Reworking a minibinder against a clostridial DUF2493 protein

The target is a DUF2493 domain-containing protein from Clostridia, possibly just one domain of it: MKLLIVGSRSIKEYELEKHIPCEVTMIITGGADGIDALAEQIADKKRISKLVLQPQYELYGRGAPLKRNEKMVELCDMALIVWDGHSRGTEYTLRYAERLGKKVVLVTV

The starting design is a 94-residue minibinder: QYYYTIRIEYLSKNKVLISVKNEDTGKSKTIELDLKELGIDPDKSIKYLFQRGLILLAELEGVPSKDGYAYAYIDFDTNSWKNISDSELDALVQ

The site centres on target strand K50 to L53, along with neighbouring loops and helices. The binder's first strand pairs with it, with Y4, I6 and I8 making backbone hydrogen bonds to target K50, V52 and Q54. I6 and I8 also cover target L51, while R7 and D24 form salt bridges with target E40 and R47, respectively. Residues below belong to the binder unless marked as the target's. All structures and effects on binding come from a structure prediction model, so treat them as plausible guesses rather than measurements.

Round 1 combines Y3F and L54A. Y3, in the N-terminal loop, hydrogen-bonds to the backbone of target D44 and lies against target R47 and I48; L54, in the first helix, has no lasting target contact. The modelled interaction is about the same. F3 loses the hydrogen bond but touches all those residues, suggesting the ring is enough here.

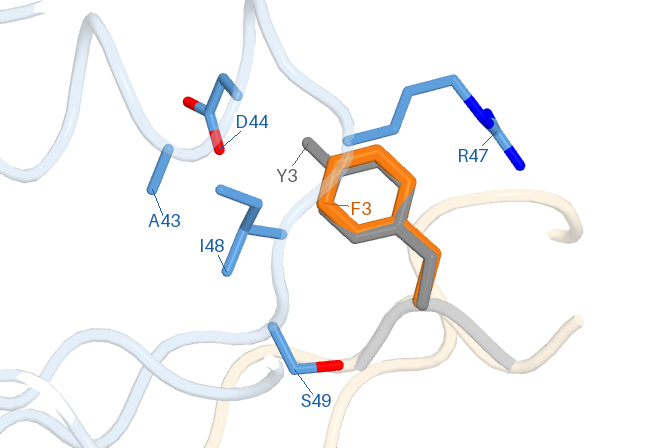
Y3F beside target D44, R47 and I48, with the old side chain gray, the new one orange and target residues blue. Here and below, any dashes link polar atoms that lie close in one sampled model; some don't hold up in repeat predictions, and the text doesn't count them.

Round 2 tries T78S at a loop position that does not engage the target. Predicted binding hardly moves, and the serine finds no partner either. The starting design remains the running best.

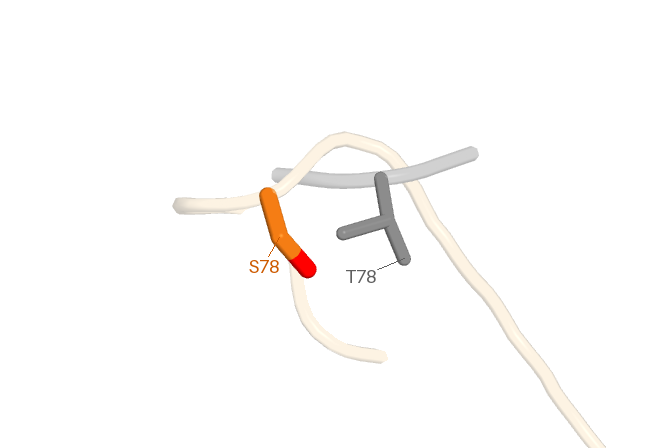
T78S, with the old binder overlaid on the new pose and no target residue near enough to draw.

Round 3 makes D86E in the second helix, where the aspartate is off the interface. The modelled interaction gets stronger, and D86E enters the running best. E86 is off the interface too. Elsewhere, Q1 gains a backbone hydrogen bond to target R47 and Y3 settles against target D44 and S49, while Y2 and Y3 lose hydrogen bonds. These shifts do not clearly explain the gain.

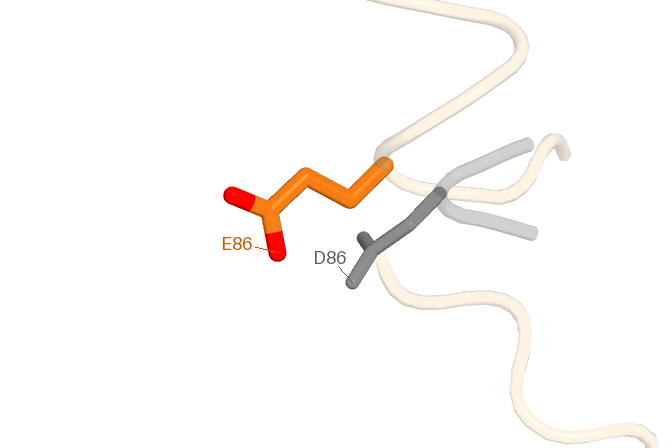
D86E, with no target residue near enough to draw.

Round 4 pairs the loop mutations E23D and P42N. E23 forms a salt bridge with target K50 but sits near the like-charged target D44, and P42 grazes target Q56, L59, Y60 and K71. The variant ties in silico and is dropped. The shorter D23 loses the bridge yet stays near the acid, and N42 grazes only target L59. A new salt bridge between E61 and target K71 may help compensate.

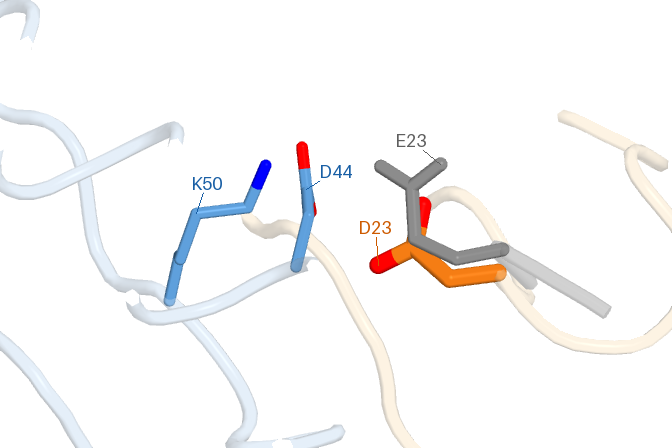
E23D with target D44 and K50.

Round 5 puts Y4E into the first strand, where the backbone of Y4 hydrogen-bonds to target S49 and K50. This is expected to be a weaker binder. It docks differently, with E4 bonding to target Q54 and Q56 at the other end of the strand. Glutamate favors strands less than tyrosine does, which may unsettle the original pairing.

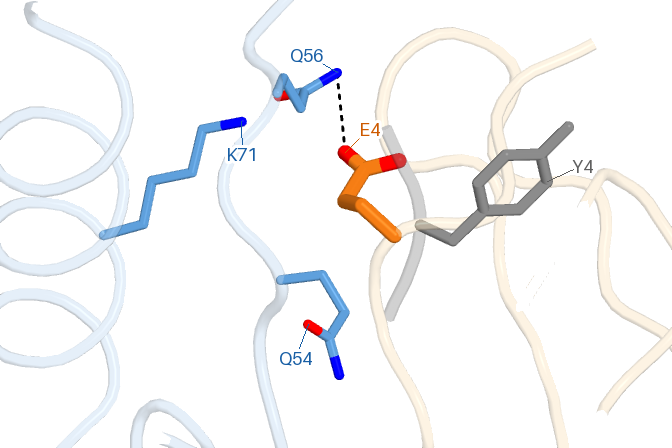
Y4E with target Q54, Q56 and K71, the old binder overlaid on the new pose.

Round 6 tests T5W, replacing a strand threonine that rests on target K50 and hydrogen-bonds to it. The modelled interaction gets much weaker. The pose changes, placing W5 against target L51, L53 and L75. Presumably the large ring suits those leucines better than the lysine, at the expense of the original arrangement.

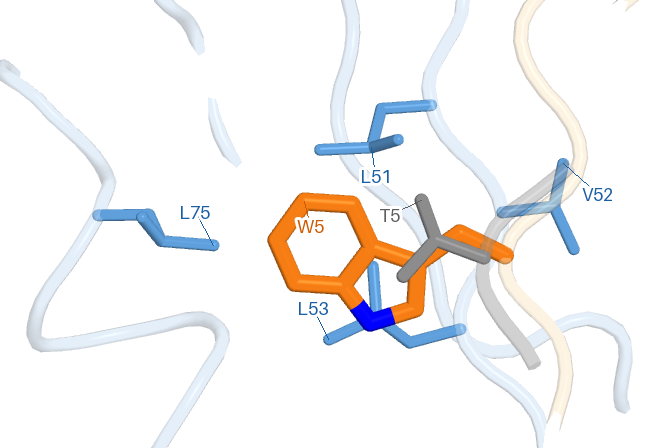
T5W with target L51, V52, L53 and L75, the old binder overlaid on the new pose.

Round 7 introduces I6E. I6 pairs with the backbone of target K50 and V52 and covers target L51. The variant underperforms badly in silico, and the model cannot place it reliably. The likely problem is burying a charge against a hydrophobic surface in the middle of the paired strands.

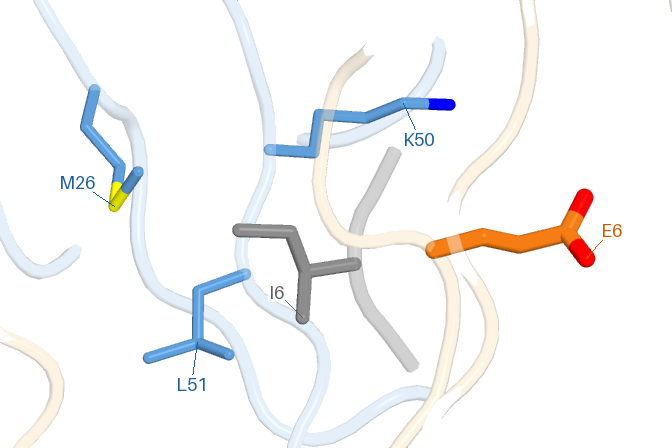
I6E overlaid on the earlier design's pose, with target M26, K50 and L51.

Round 8 combines Y3F and Y10F. Y3 now lies against target D44, R47, I48 and S49, while Y10, late in the first strand, touches target Q56. The modelled interaction gets weaker. F3 loses target S49, F10 adds target L53, and hydrogen bonds from Q1 and T5 disappear. Round 1 makes the missing hydroxyl at position 10 the likelier cause, but neither mutation is isolated.

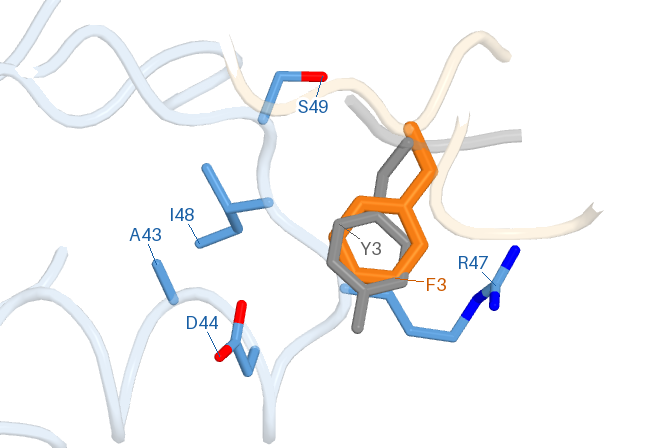
Y3F with target D44, R47, I48 and S49.

Round 9 brings I6W and S12H into the first strand. I6 sits over target L51, and S12 only brushes target Q56 and E58. The result is expected to be a much weaker binder. W6 keeps the backbone pairing and the leucine contact, and H12 leans on target E58, so the contacts leave the drop unexplained. Crowding by tryptophan is plausible, but either mutation could be responsible.

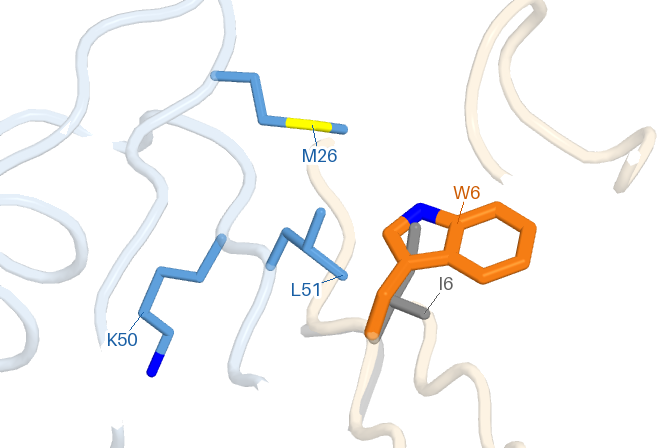
I6W with target M26, K50 and L51.

Round 10 makes Q1K at the N-terminus, whose backbone hydrogen-bonds to target R47. It underperforms the running best in silico. K1 holds no stable contact, and the bond from T5 to target K50 also goes. The added positive charge may push the terminus away from the arginine.

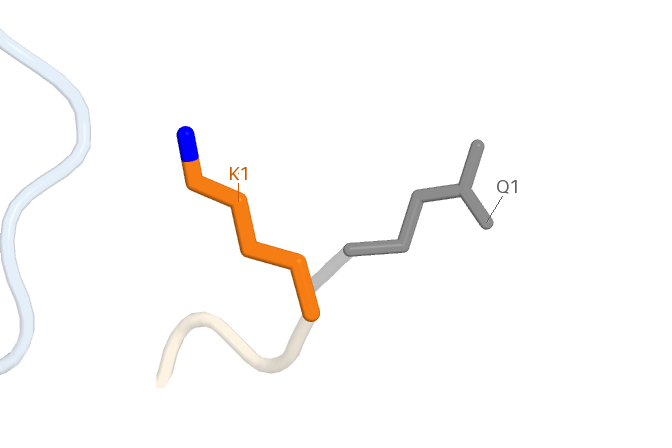
Q1K, with no target residue near enough to draw.

Round 11 pairs I8A with K44Q. I8 covers target L51 and L53 and pairs with the backbone of target V52 and Q54; loop residue K44 skims target K71. Predicted binding is essentially unchanged, and neither mutation is kept. A8 gives up the leucine contacts but retains the backbone bonds. New contacts from K47 to target L75 and from Y48 to target L51 may offset the loss.

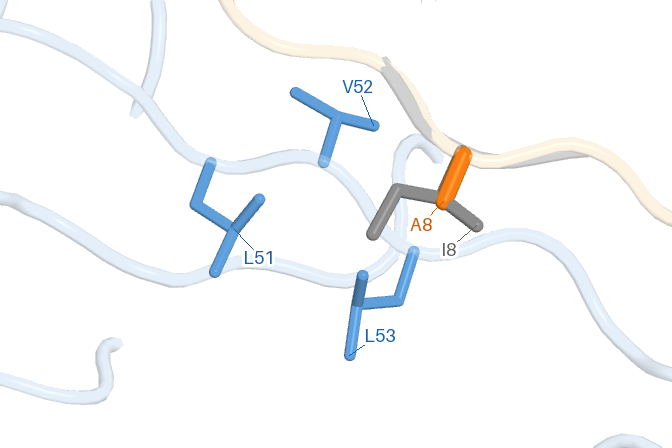
I8A with target L51, V52 and L53.

Round 12 tries D43W in a loop where the aspartate touches and hydrogen-bonds to target Y60. The modelled interaction gets weaker. W43 lies against target L59 instead, which suggests that this hydrophobic contact is a poor substitute for the polar one.

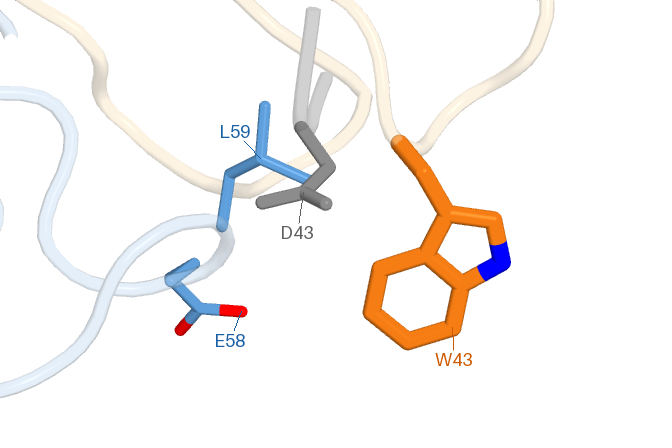
D43W with target E58 and L59, the old binder overlaid on the new pose.

Round 13 makes E9A, shortening a strand residue that rests on target Q54. Little changes in silico, so E9 stays. Alanine reaches the same residue, implying that the carboxylate contributes little.

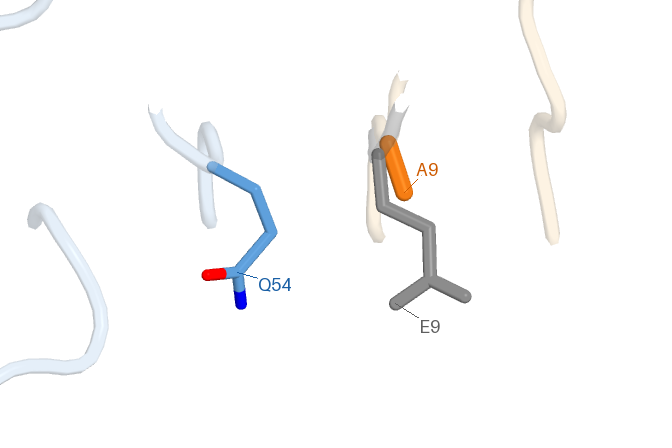
E9A with target Q54.

Round 14 combines Y10Q and K47Y. Y10 touches target Q56, and K47, in the first helix, only just reaches target L75. The modelled interaction gets much stronger, and both mutations join D86E in the running best. Q10 lies along target Q56 and E58 and hydrogen-bonds to the backbone of target Y57 and E58. Y47 covers target L75 and bonds to the backbone of target E74, while its neighbour I46 gains contact with target L53. Glutamine's flexible amide seems well suited to exposed backbone, and tyrosine offers a ring for the leucine plus a polar tip. This round alone cannot divide the credit.

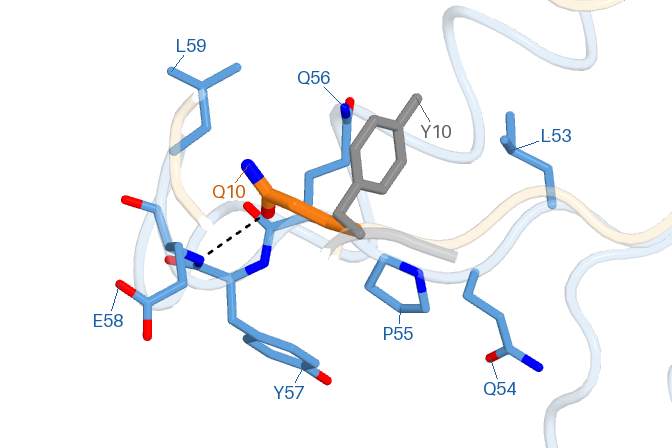
Y10Q with target Q56, Y57, E58 and their neighbours.

Round 15 joins the reversion Q10Y to I74L. Q10 bonds to the backbone of target Y57 and E58, whereas I74, in the fourth strand, is off the interface. The pair underperforms by a wide margin in silico. Y10 rests on target P55 and Q56 without those bonds, and L74 remains uninvolved, so the contacts point toward position 10.

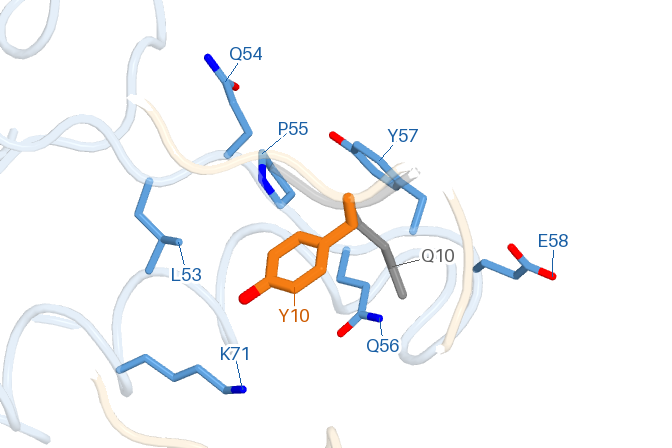
Q10Y with target L53 through E58 and target K71.

Round 16 tests Q10Y with D67P, changing the same backbone-binding glutamine and a loop aspartate that has no regular target partner. A much weaker binder is expected. Y10 again lies on target P55 and Q56, and P67 makes no lasting contact. The lost glutamine bonds are a likely cause, though proline could also affect its loop.

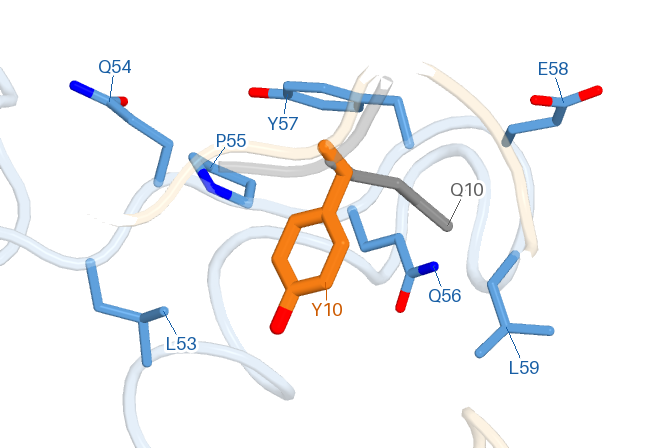
Q10Y with target P55, Q56 and surrounding residues.

Round 17 makes Q10Y alone, at the contact with target Q56, Y57 and E58. The modelled interaction gets much weaker. Y10 touches target L53 and Q56 but lacks the glutamine's hydrogen bonds, and I46 leaves target L53. New backbone bonds from S12 and K13 to target Q56 apparently cannot compensate. This isolates position 10, and the reversion could by itself account for the previous two results.

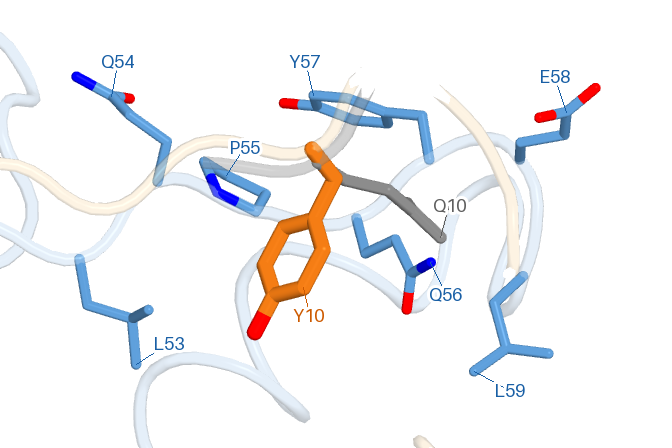
Q10Y with target L53 through L59.

Round 18 combines Q10Y with Q51V. Q10 holds the backbone of target Y57 and E58, while Q51, in the first helix, does not engage the target. The variant strongly underperforms in silico. Y10 touches only target Q56, and V51 adds no contact, consistent with the loss of glutamine 10 going unrepaired.

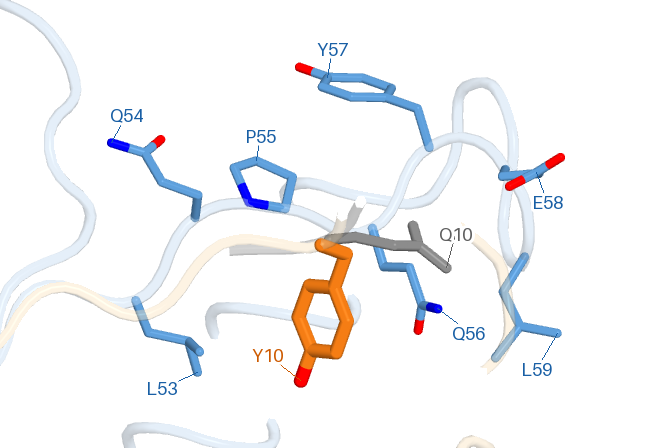
Q10Y with target Q56, Y57, E58 and nearby residues.

Round 19 makes the single reversion Y47K, where the tyrosine covers target L75 and bonds to the backbone of target E74. This is expected to be a much weaker binder. K47 merely brushes target E74, and I8 loses contact with target L53. Although lysine beside glutamate looks attractive on paper, this spot seems to prefer a ring and a hydrogen bond to the backbone. Y47 therefore matters to the prediction even with Q10 present.

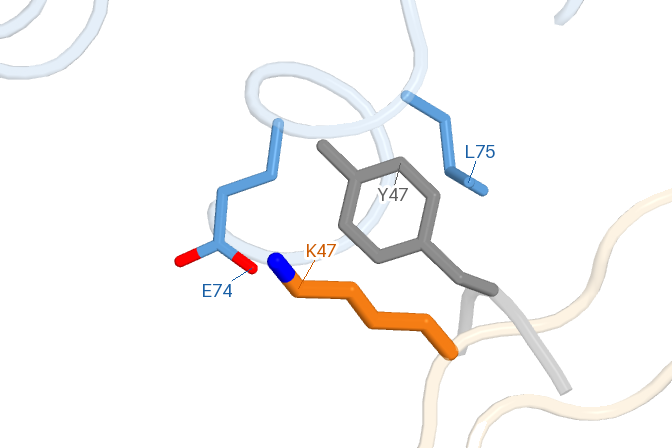
Y47K with target E74 and L75.

The best design overall carries Y10Q, K47Y and D86E: QYYYTIRIEQLSKNKVLISVKNEDTGKSKTIELDLKELGIDPDKSIYYLFQRGLILLAELEGVPSKDGYAYAYIDFDTNSWKNISESELDALVQ

It is expected to be a much stronger binder than the start, and its interface is predicted with confidence. Alongside the paired strand, I46 contacts target L53, K71 and L75, and F50 lies against target K2, M26, L51 and L75. F76 adds contacts with target M26 and S49, and D77 hydrogen-bonds to target M1 and T25.

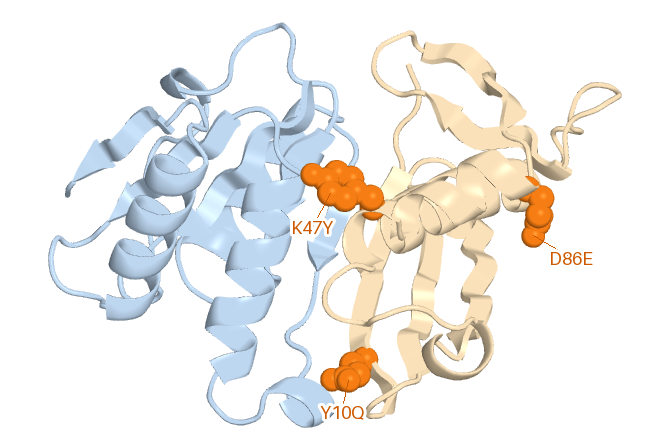
The whole final complex, with the target pale blue, the binder pale orange and side chains that differ from the start as orange spheres.

For this target, the predictions favor a strand that pairs with target K50, V52 and Q54 through binder positions 4, 6 and 8, with isoleucine at 6 over target L51. They strongly favor glutamine over tyrosine at 10, reaching the backbone of target Y57 and E58, and tyrosine over lysine at 47, beside target E74 and L75. Aspartate at 43 suits target Y60, and glutamate at 86 helps for unclear reasons. The hydrophobic I46, F50 and F76 and the salt bridges from R7 and D24 belong to the modelled interface, but no mutation tests them.

The predictions disfavor glutamate at 4 or 6, tryptophan at 5 or 43, and lysine at 1, as well as I6W with S12H and Y3F with Y10F. They tolerate alanine at 9, and at 8 when accompanied by K44Q, so keeping the strand paired appears to matter more there than the size of the side chain.